# Minibinder design against HslJ

The target was heat shock protein HslJ from Marinobacter.

Target sequence: MTEGVIRRTVLLLLFAVVTGCATGQSVPDQPLLNTYWKLVSLEEPGVTVIEGHREPHLVLHQEGQRLAGSTGCNNLSGRYQLDDDQLRFRNLVTTLMACREVMQQEALFLKALKDTVSWTVDGDVLVFRDERAAKVAEFQAVYLY

Starting binder sequence: MDEELYEKALDYLEERMDEDSDARMEEGKNGALLIMYTEDGEEKYEVLYREGDDFKVKDFDSEEDMFDFVR

Predicted structure:
């Protein structure tokens, strides 16, 4: 009696039918707007988060076309212009806290925003690129609801 | 930080700062906001603050003149 073999065969057939529903490990492309984007790299991989401060991040709010976030040290605000895959930031506003541990990282983040001319999203990964198509910043979506 | 005052400061800056410029902001005593920006190529040093239910702006000639406000 080969009930184990029958179960395996039926499970394979059922998985063939259900596989379209159950094997999705890919993350659908997240919307650029109204998503919390955590900074994960600039020129180099890795981002330092200092104790007692928010992680570097941004949200591109659809309403008002406003950027909001944190450099990891300072509040970050501004405006953006978006046309298809073209993205430019204007009028960045930051607070003036001095965080010695991440001063270089903050400067690079702000420079990356100023240099940004295009964007791509692949799943939960957002990449900003400069006019030479070089990556200047990479983000990961957090709190996808 | 006073969130309504912060949003007012952002609106104020959007109307006045040069298109290709950035601004900096510092919280002063009693929740006032010091703003440093460029308008028509000139550096501006201003404080945005509450007076009753109104929002007011005070202009300074230099960054040094603002030191007393934050100290």
């Amino acid at each position: 009696m080969t009930e184990g073999v029958i179960r395996r065969t039926v499970l394979l057939l059922l998985f063939a039918v259900v596989t379209g529903c159950a094997t999705g490990q890919s993350v659908p492309d997240q919307p650029l707007l109204n998503t919390y984007w955590k900074l994960v790299s600039l020129e180099e991989p890795g981002v330092t988060v200092i104790e007692g401060h928010r992680e570097p991040h941004l949200v591109l709010h659809q309403e008002g076309q406003r950027l909001a976030g944190s450099t990891g040290c300072n509040n970050l605000s501004g405006r953006y212009q978006l046309d298809d895959d073209q993205l430019r930031f204007r009028n960045l506003v930051t607070t003036l806290m001095a965080c010695r541990e991440v001063m270089q990282q903050e400067a690079l983040f702000l420079k990356a925003l100023k240099d940004t001319v295009s964007w791509t999203v692949d799943g939960d990964v957002l990449v900003f690129r400069d006019e030479r198509a070089a990556k200047v910043a990479e983000f990961q979506a957090v709190y996808l609801y | 930080m006073d969130e309504e005052l912060y949003e007012k400061a952002l609106d104020y800056l959007e109307e006045r700062m040069d298109e290709d410029s950035d601004a900096r902001m510092e919280e002063g005593k009693n929740g006032a906001l010091l703003i440093m920006y460029t308008e028509d190529g000139e550096e501006k040093y201003e404080v945005l603050y509450r007076e009753g239910d109104d929002f007011k702006v005070k202009d300074f000639d230099s960054e040094e003149d603002m030191f007393d406000f934050v100290r």

All structures and effects on binding were computed, not measured, and reflect how a predictive model judged the interface.

## The loop and first strand

Trial 1 made S21N and E26N in the starting binder, the initial reference. Loop residue S21 had a backbone hydrogen bond to target N91, and strand residue E26 rested against target L96. The result was a predicted loss. N26 added a hydrogen bond to the target L96 backbone, but binder positions 18, 19 and 21 lost theirs to target N91, which may have cost more.

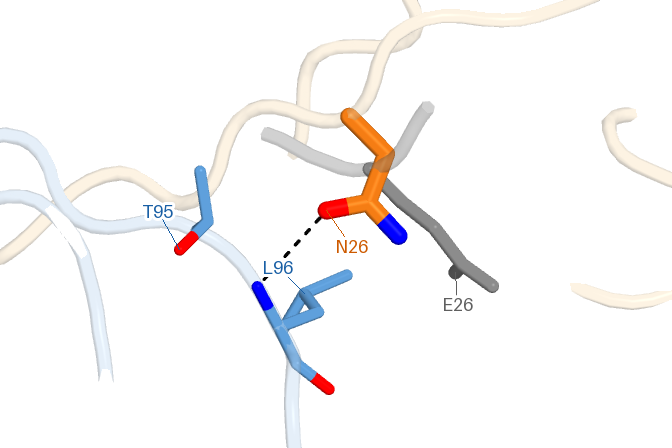
E26N near target T95 and L96, with the old side chain gray, the new one orange and target residues blue. These views use one predicted model apiece and draw its polar contacts as dashes; the text goes by what most predictions agree on, which may be fewer bonds.

Trial 2 combined K8D, D18S, E19D and L48V. Only D18 and E19 had held steady contacts, both through their backbones to target N91. The calculation disfavored the set. Those bonds survived, and the contacts did not explain the loss.

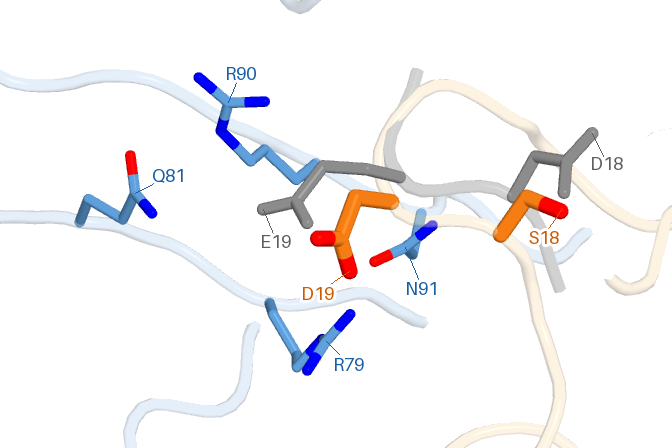
E19D and D18S with target R79, Q81, R90 and N91.

Trial 3 introduced E14D, M17V, D18Q and M25W. Helix residue E14 had touched target R66 and R79, while M17 and D18 met target N91. M25 lay against target V93 and paired its backbone with target T94 and L96. A large predicted loss followed, with no reliable binding pose. Tryptophan may have been too bulky for the strand pairing.

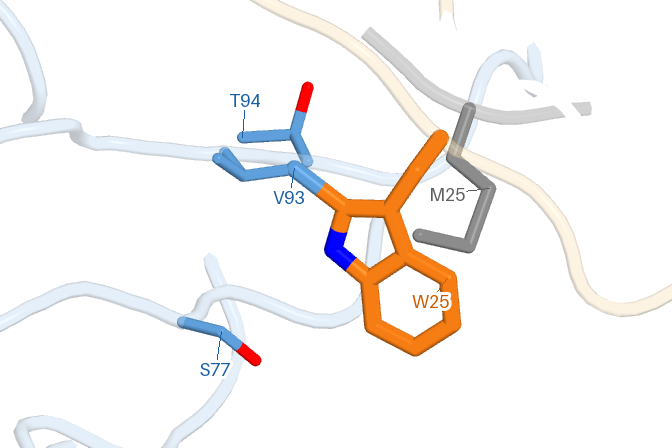
M25W with target S77, V93 and T94.

## The first helix and its neighbors

Trial 4 tested D11N, E14D, D22K and M25R. D11 and E14 had formed salt bridges with target R66, D22 had one with target K114, and M25 covered target V93. This was strongly disfavored, and the binder could not be placed with confidence. Adding positive charge opposite a basic surface was a plausible cause.

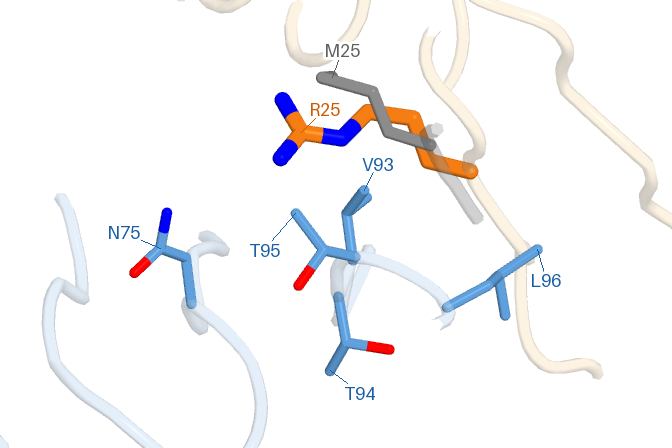
M25R among target N75, V93, T94, T95 and L96.

Trial 5 comprised E7Y, M17G, D22S and A23P. The first three positions had contacted target R66, N91 and K114 respectively, while A23 paired its backbone with target L92 and T94. The predicted loss was large, and the pose uncertain. Proline lacks an amide hydrogen and could have broken the pairing, though its effect was not isolated.

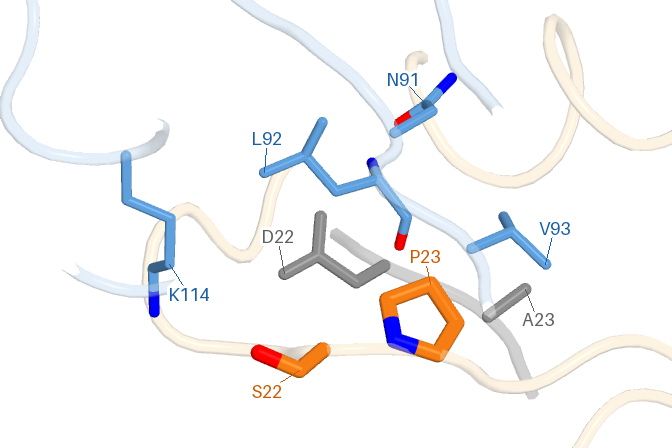
A23P and D22S beside target N91, L92, V93 and K114.

In trial 6, the replacements were E7L, E19L, D20N and S21D. E7 had bridged to target R66, the E19 and S21 backbones bonded to target N91, and D20 had no steady partner. The calculation strongly disfavored them. Without a dependable pose, the cause remained unclear.

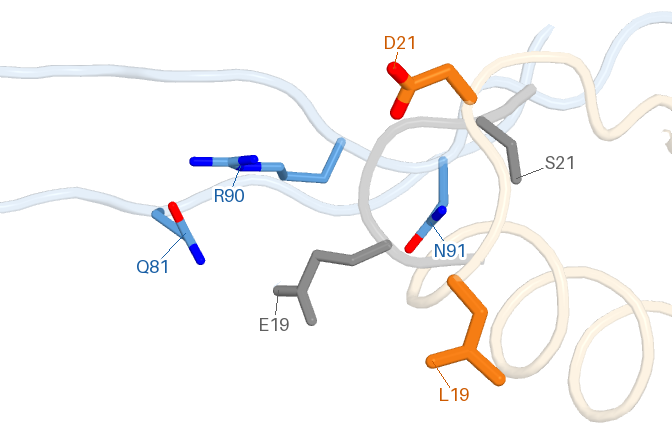
E19L and S21D, laid onto the reference pose, with target Q81, R90 and N91.

Trial 7 paired L10V with D18I. L10 had nestled against target S77 and V93, and the D18 backbone bonded to target N91. A large predicted loss resulted, leaving no trustworthy pose. Valine may have been too short to reach from the helix, or isoleucine may have strained the loop.

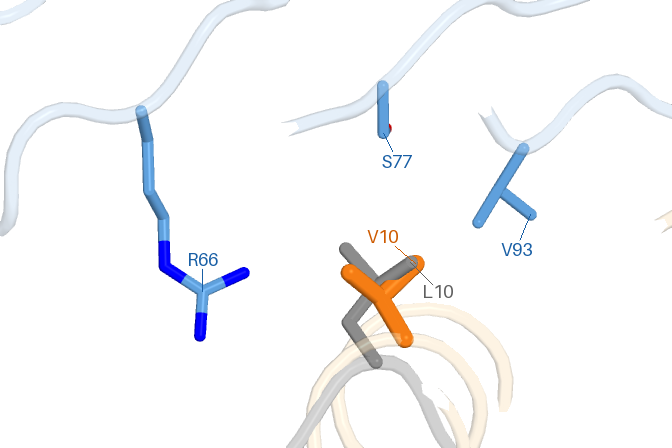
L10V facing target R66, S77 and V93.

## Along the paired strands

Trial 8 made L13S, E14D, D22I and E26L. L13 had touched target V93, E14 target R66 and R79, D22 target L92 and K114, and E26 target L96. Predicted binding was essentially unchanged. I22 packed against target L92, L110 and K114, and D14 engaged target R79 and N91. Weaker contact at binder positions 13 and 26, and lost loop bonds to target N91, may have offset these additions.

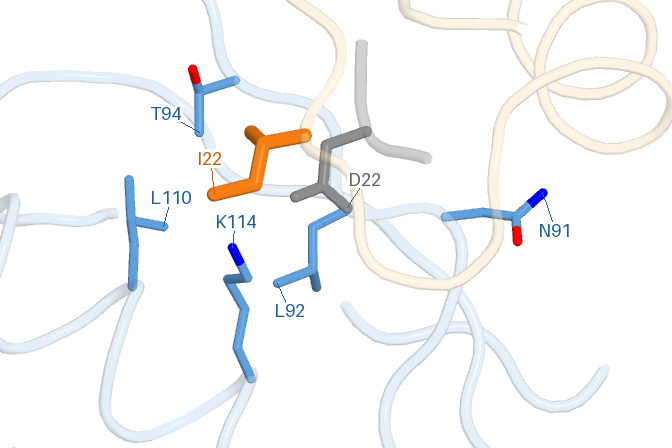
D22I with target N91, L92, T94, L110 and K114.

Trial 9 brought together E3Q, D11E, M25I and K56F. D11 had bridged to target R66 and M25 lay against target V93, while E3 and K56 lacked steady contacts. The calculation showed no clear preference. E11 lost the bridge, whereas I25 kept the packing and backbone bonds, suggesting that isoleucine fitted the strand.

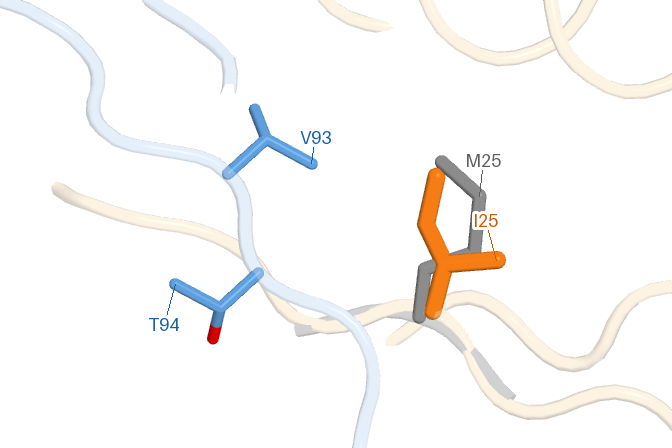
M25I beside target V93 and T94.

Trial 10 tested L13I, E19S, A23K and R24H. L13 and A23 had touched target V93, E19 target N91, and R24 target L96. The combination was disfavored. H24 added a hydrogen bond to target T94, but the binder shifted: K23 lacked the backbone pairing with target L92, and L10 left target S77 and V93. Lysine was perhaps too large for alanine's place.

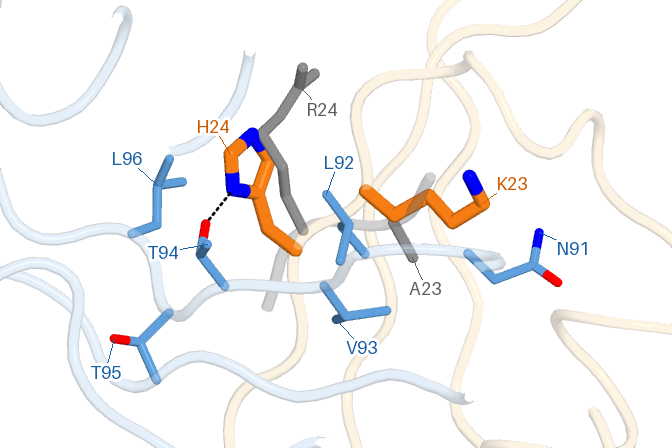
A23K and R24H along target N91 through L96.

Trial 11 introduced A23T and E26Q. A23 had paired with target L92 and T94, and E26 leaned on target L96. This gave a predicted loss. T23 lost the bond to target L92, Q26 only grazed target L96, and the binder loop gave up bonds to target N91. A larger side chain at position 23 may again have disturbed the pairing.

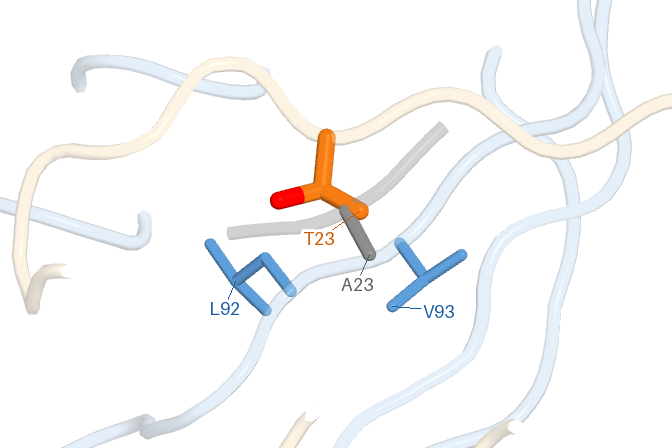
A23T next to target L92 and V93.

Trial 12 combined D22I and M25I. D22 had hydrogen-bonded to the target L92 backbone and bridged to target K114, and M25 had covered target V93. The predicted gain was large, and this design became the reference. I22 packed against target L92, L110 and K114, I25 preserved methionine's contacts, and binder E19 gained a salt bridge to target R90 and backbone pairing with target N91. Isoleucine favors strands and probably suited these nonpolar surfaces. Neither replacement was tested alone, so the credit could not be divided.

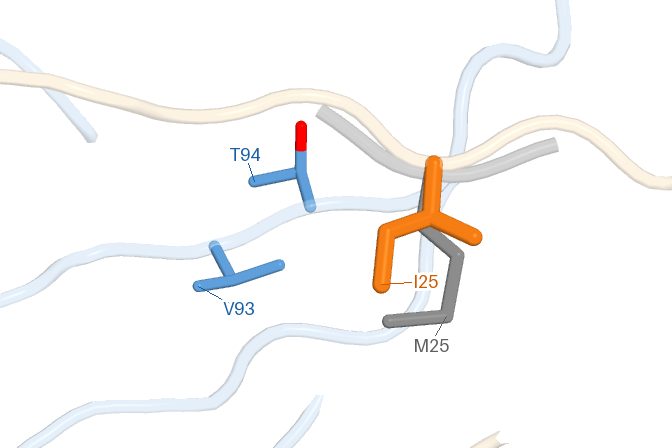
M25I against target V93 and T94.

## The helix and loop around target N91

Trial 13 made Y6I, E14H, E19D and S21T. In the new reference, Y6 hydrogen-bonded to target S77, E14 bridged to target R79, E19 held target R90 and N91, and S21 skimmed target N91 and L92. The calculation strongly disfavored the variant. I6 lost its hydrogen bond, H14 traded its bridge for a bond to target N91, and D19 kept only target R90. Binder L10 and L13 also lost packing, suggesting a less well seated helix.

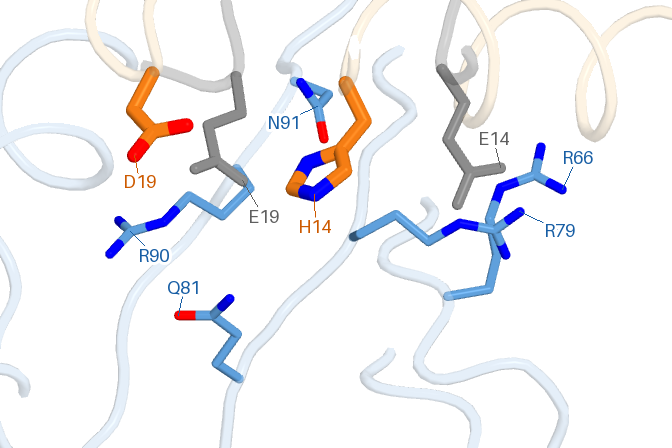
E19D and E14H with target R66, R79, Q81, R90 and N91.

Trial 14 comprised Y6L, M17Y, I22G and R24T. Y6, M17 and R24 had met target S77, N91 and L96 respectively, and I22 covered target L92, L110 and K114. There was a large predicted loss and no credible pose. Glycine would remove that packing and loosen the strand, which probably contributed.

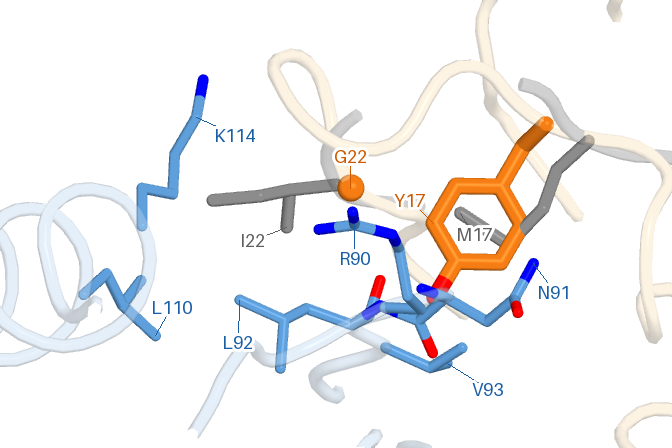
M17Y and I22G, laid onto the reference pose, with target R90 through V93, L110 and K114.

Trial 15 paired M17G with E19Q. M17 had rested on target N91, and E19 had bridged to target R90. The pair was disfavored by the calculation. G17 scarcely reached the target, while Q19 retained its packing and backbone bond without the salt bridge. Either missing interaction could have mattered.

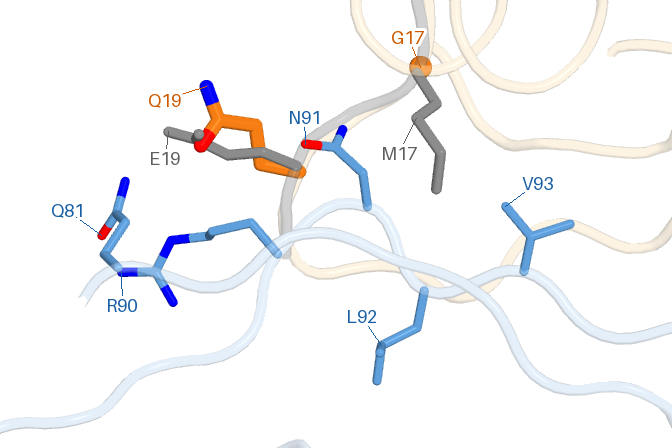
E19Q and M17G near target Q81 and R90 through V93.

## The surfaces at target R79 and L96

Trial 16 tested E14V, R24H, E26V and F69Y. E14 had bridged to target R79, R24 and E26 lay against target L96, and F69 had no steady contact. A predicted gain made this the reference. V14 packed against target R79 and N91, H24 and V26 stayed on target L96, and H24 hydrogen-bonded to target T94. That bond and the strand preference of V26 may have helped, though neither was isolated.

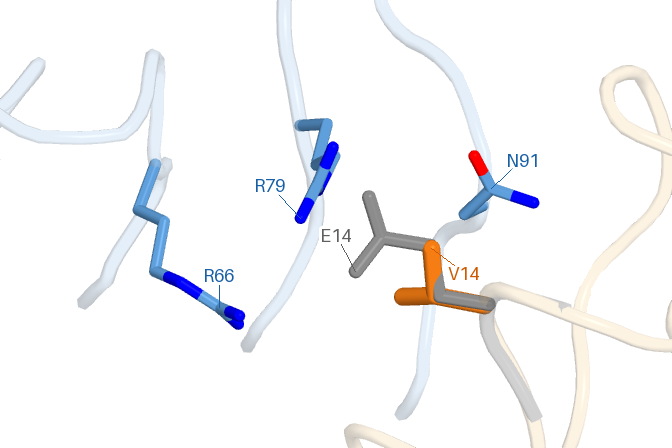
E14V with target R66, R79 and N91.

Trial 17 introduced V14E and I35L. V14 had touched target R79 and N91, while I35 had no steady target partner. The prediction stayed about level, so the reference was kept. E14 restored the bridge to target R79, suggesting that either charge pairing or nonpolar packing served here.

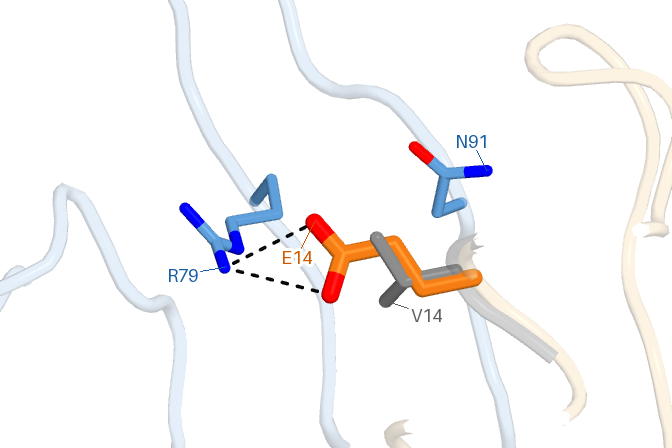
V14E beside target R79 and N91.

Trial 18 combined L10S and V14R. L10 had covered target S77 and V93, and V14 target R79 and N91. The outcome was a large predicted loss. S10 only brushed target S77, and R14 placed a positive charge beside target R79. Lost packing and repulsion were both likely contributors.

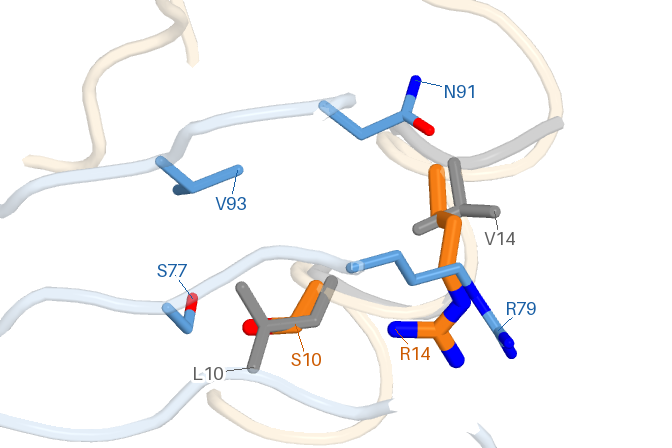
V14R and L10S facing target S77, R79, N91 and V93.

Trial 19 made E19W, I22Q, A23L and H24D. E19 had held target R90 and N91, I22 target L92, L110 and K114, A23 target L92 and T94, and H24 target T94 and L96. The set was strongly disfavored, and no reliable pose emerged. Removing the loop's salt bridge, making position 22 polar and crowding position 23 could each have contributed.

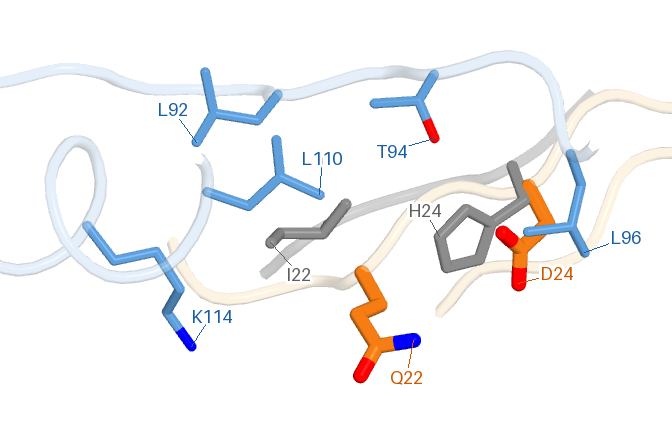
I22Q and H24D, laid onto the reference pose, with target L92, T94, L96, L110 and K114.

## The whole interface

The best design came from trial 16. It carried E14V, D22I, R24H, M25I, E26V and F69Y, and showed a large predicted gain over the start, with a confidently modelled interface.

Final binder sequence: MDEELYEKALDYLVERMDEDSIAHIVEGKNGALLIMYTEDGEEKYEVLYREGDDFKVKDFDSEEDMFDYVR

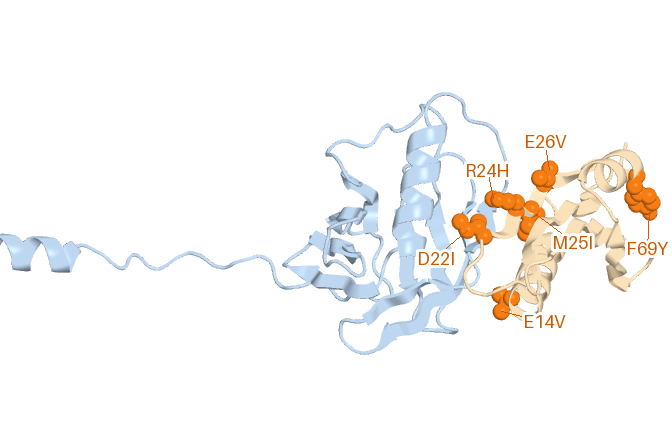
The final complex, with the target pale blue, the binder pale orange and side chains that differ from the start as orange spheres.

The predictions favored a binder strand pairing with the backbone of target L92, T94 and L96, with small alanine at position 23. Isoleucines at 22 and 25, covering target L92, L110, K114 and V93, together brought the largest predicted gain. Histidine at 24 and valine at 26 were favored as part of a set.

Elsewhere, the calculation favored keeping leucines at helix positions 10 and 13 against target V93, methionine at 17 on target N91, and glutamate at 19 opposite target R90. Position 14 accepted valine or glutamate, and individual salt bridges to target R66 appeared dispensable. Because replacements always came in groups, the warnings remain inferences: the predictions argued against shrinking position 10, enlarging 23, putting proline or glycine in the strand, placing tryptophan or arginine at 25, and bringing positive charge near target R79 or K114.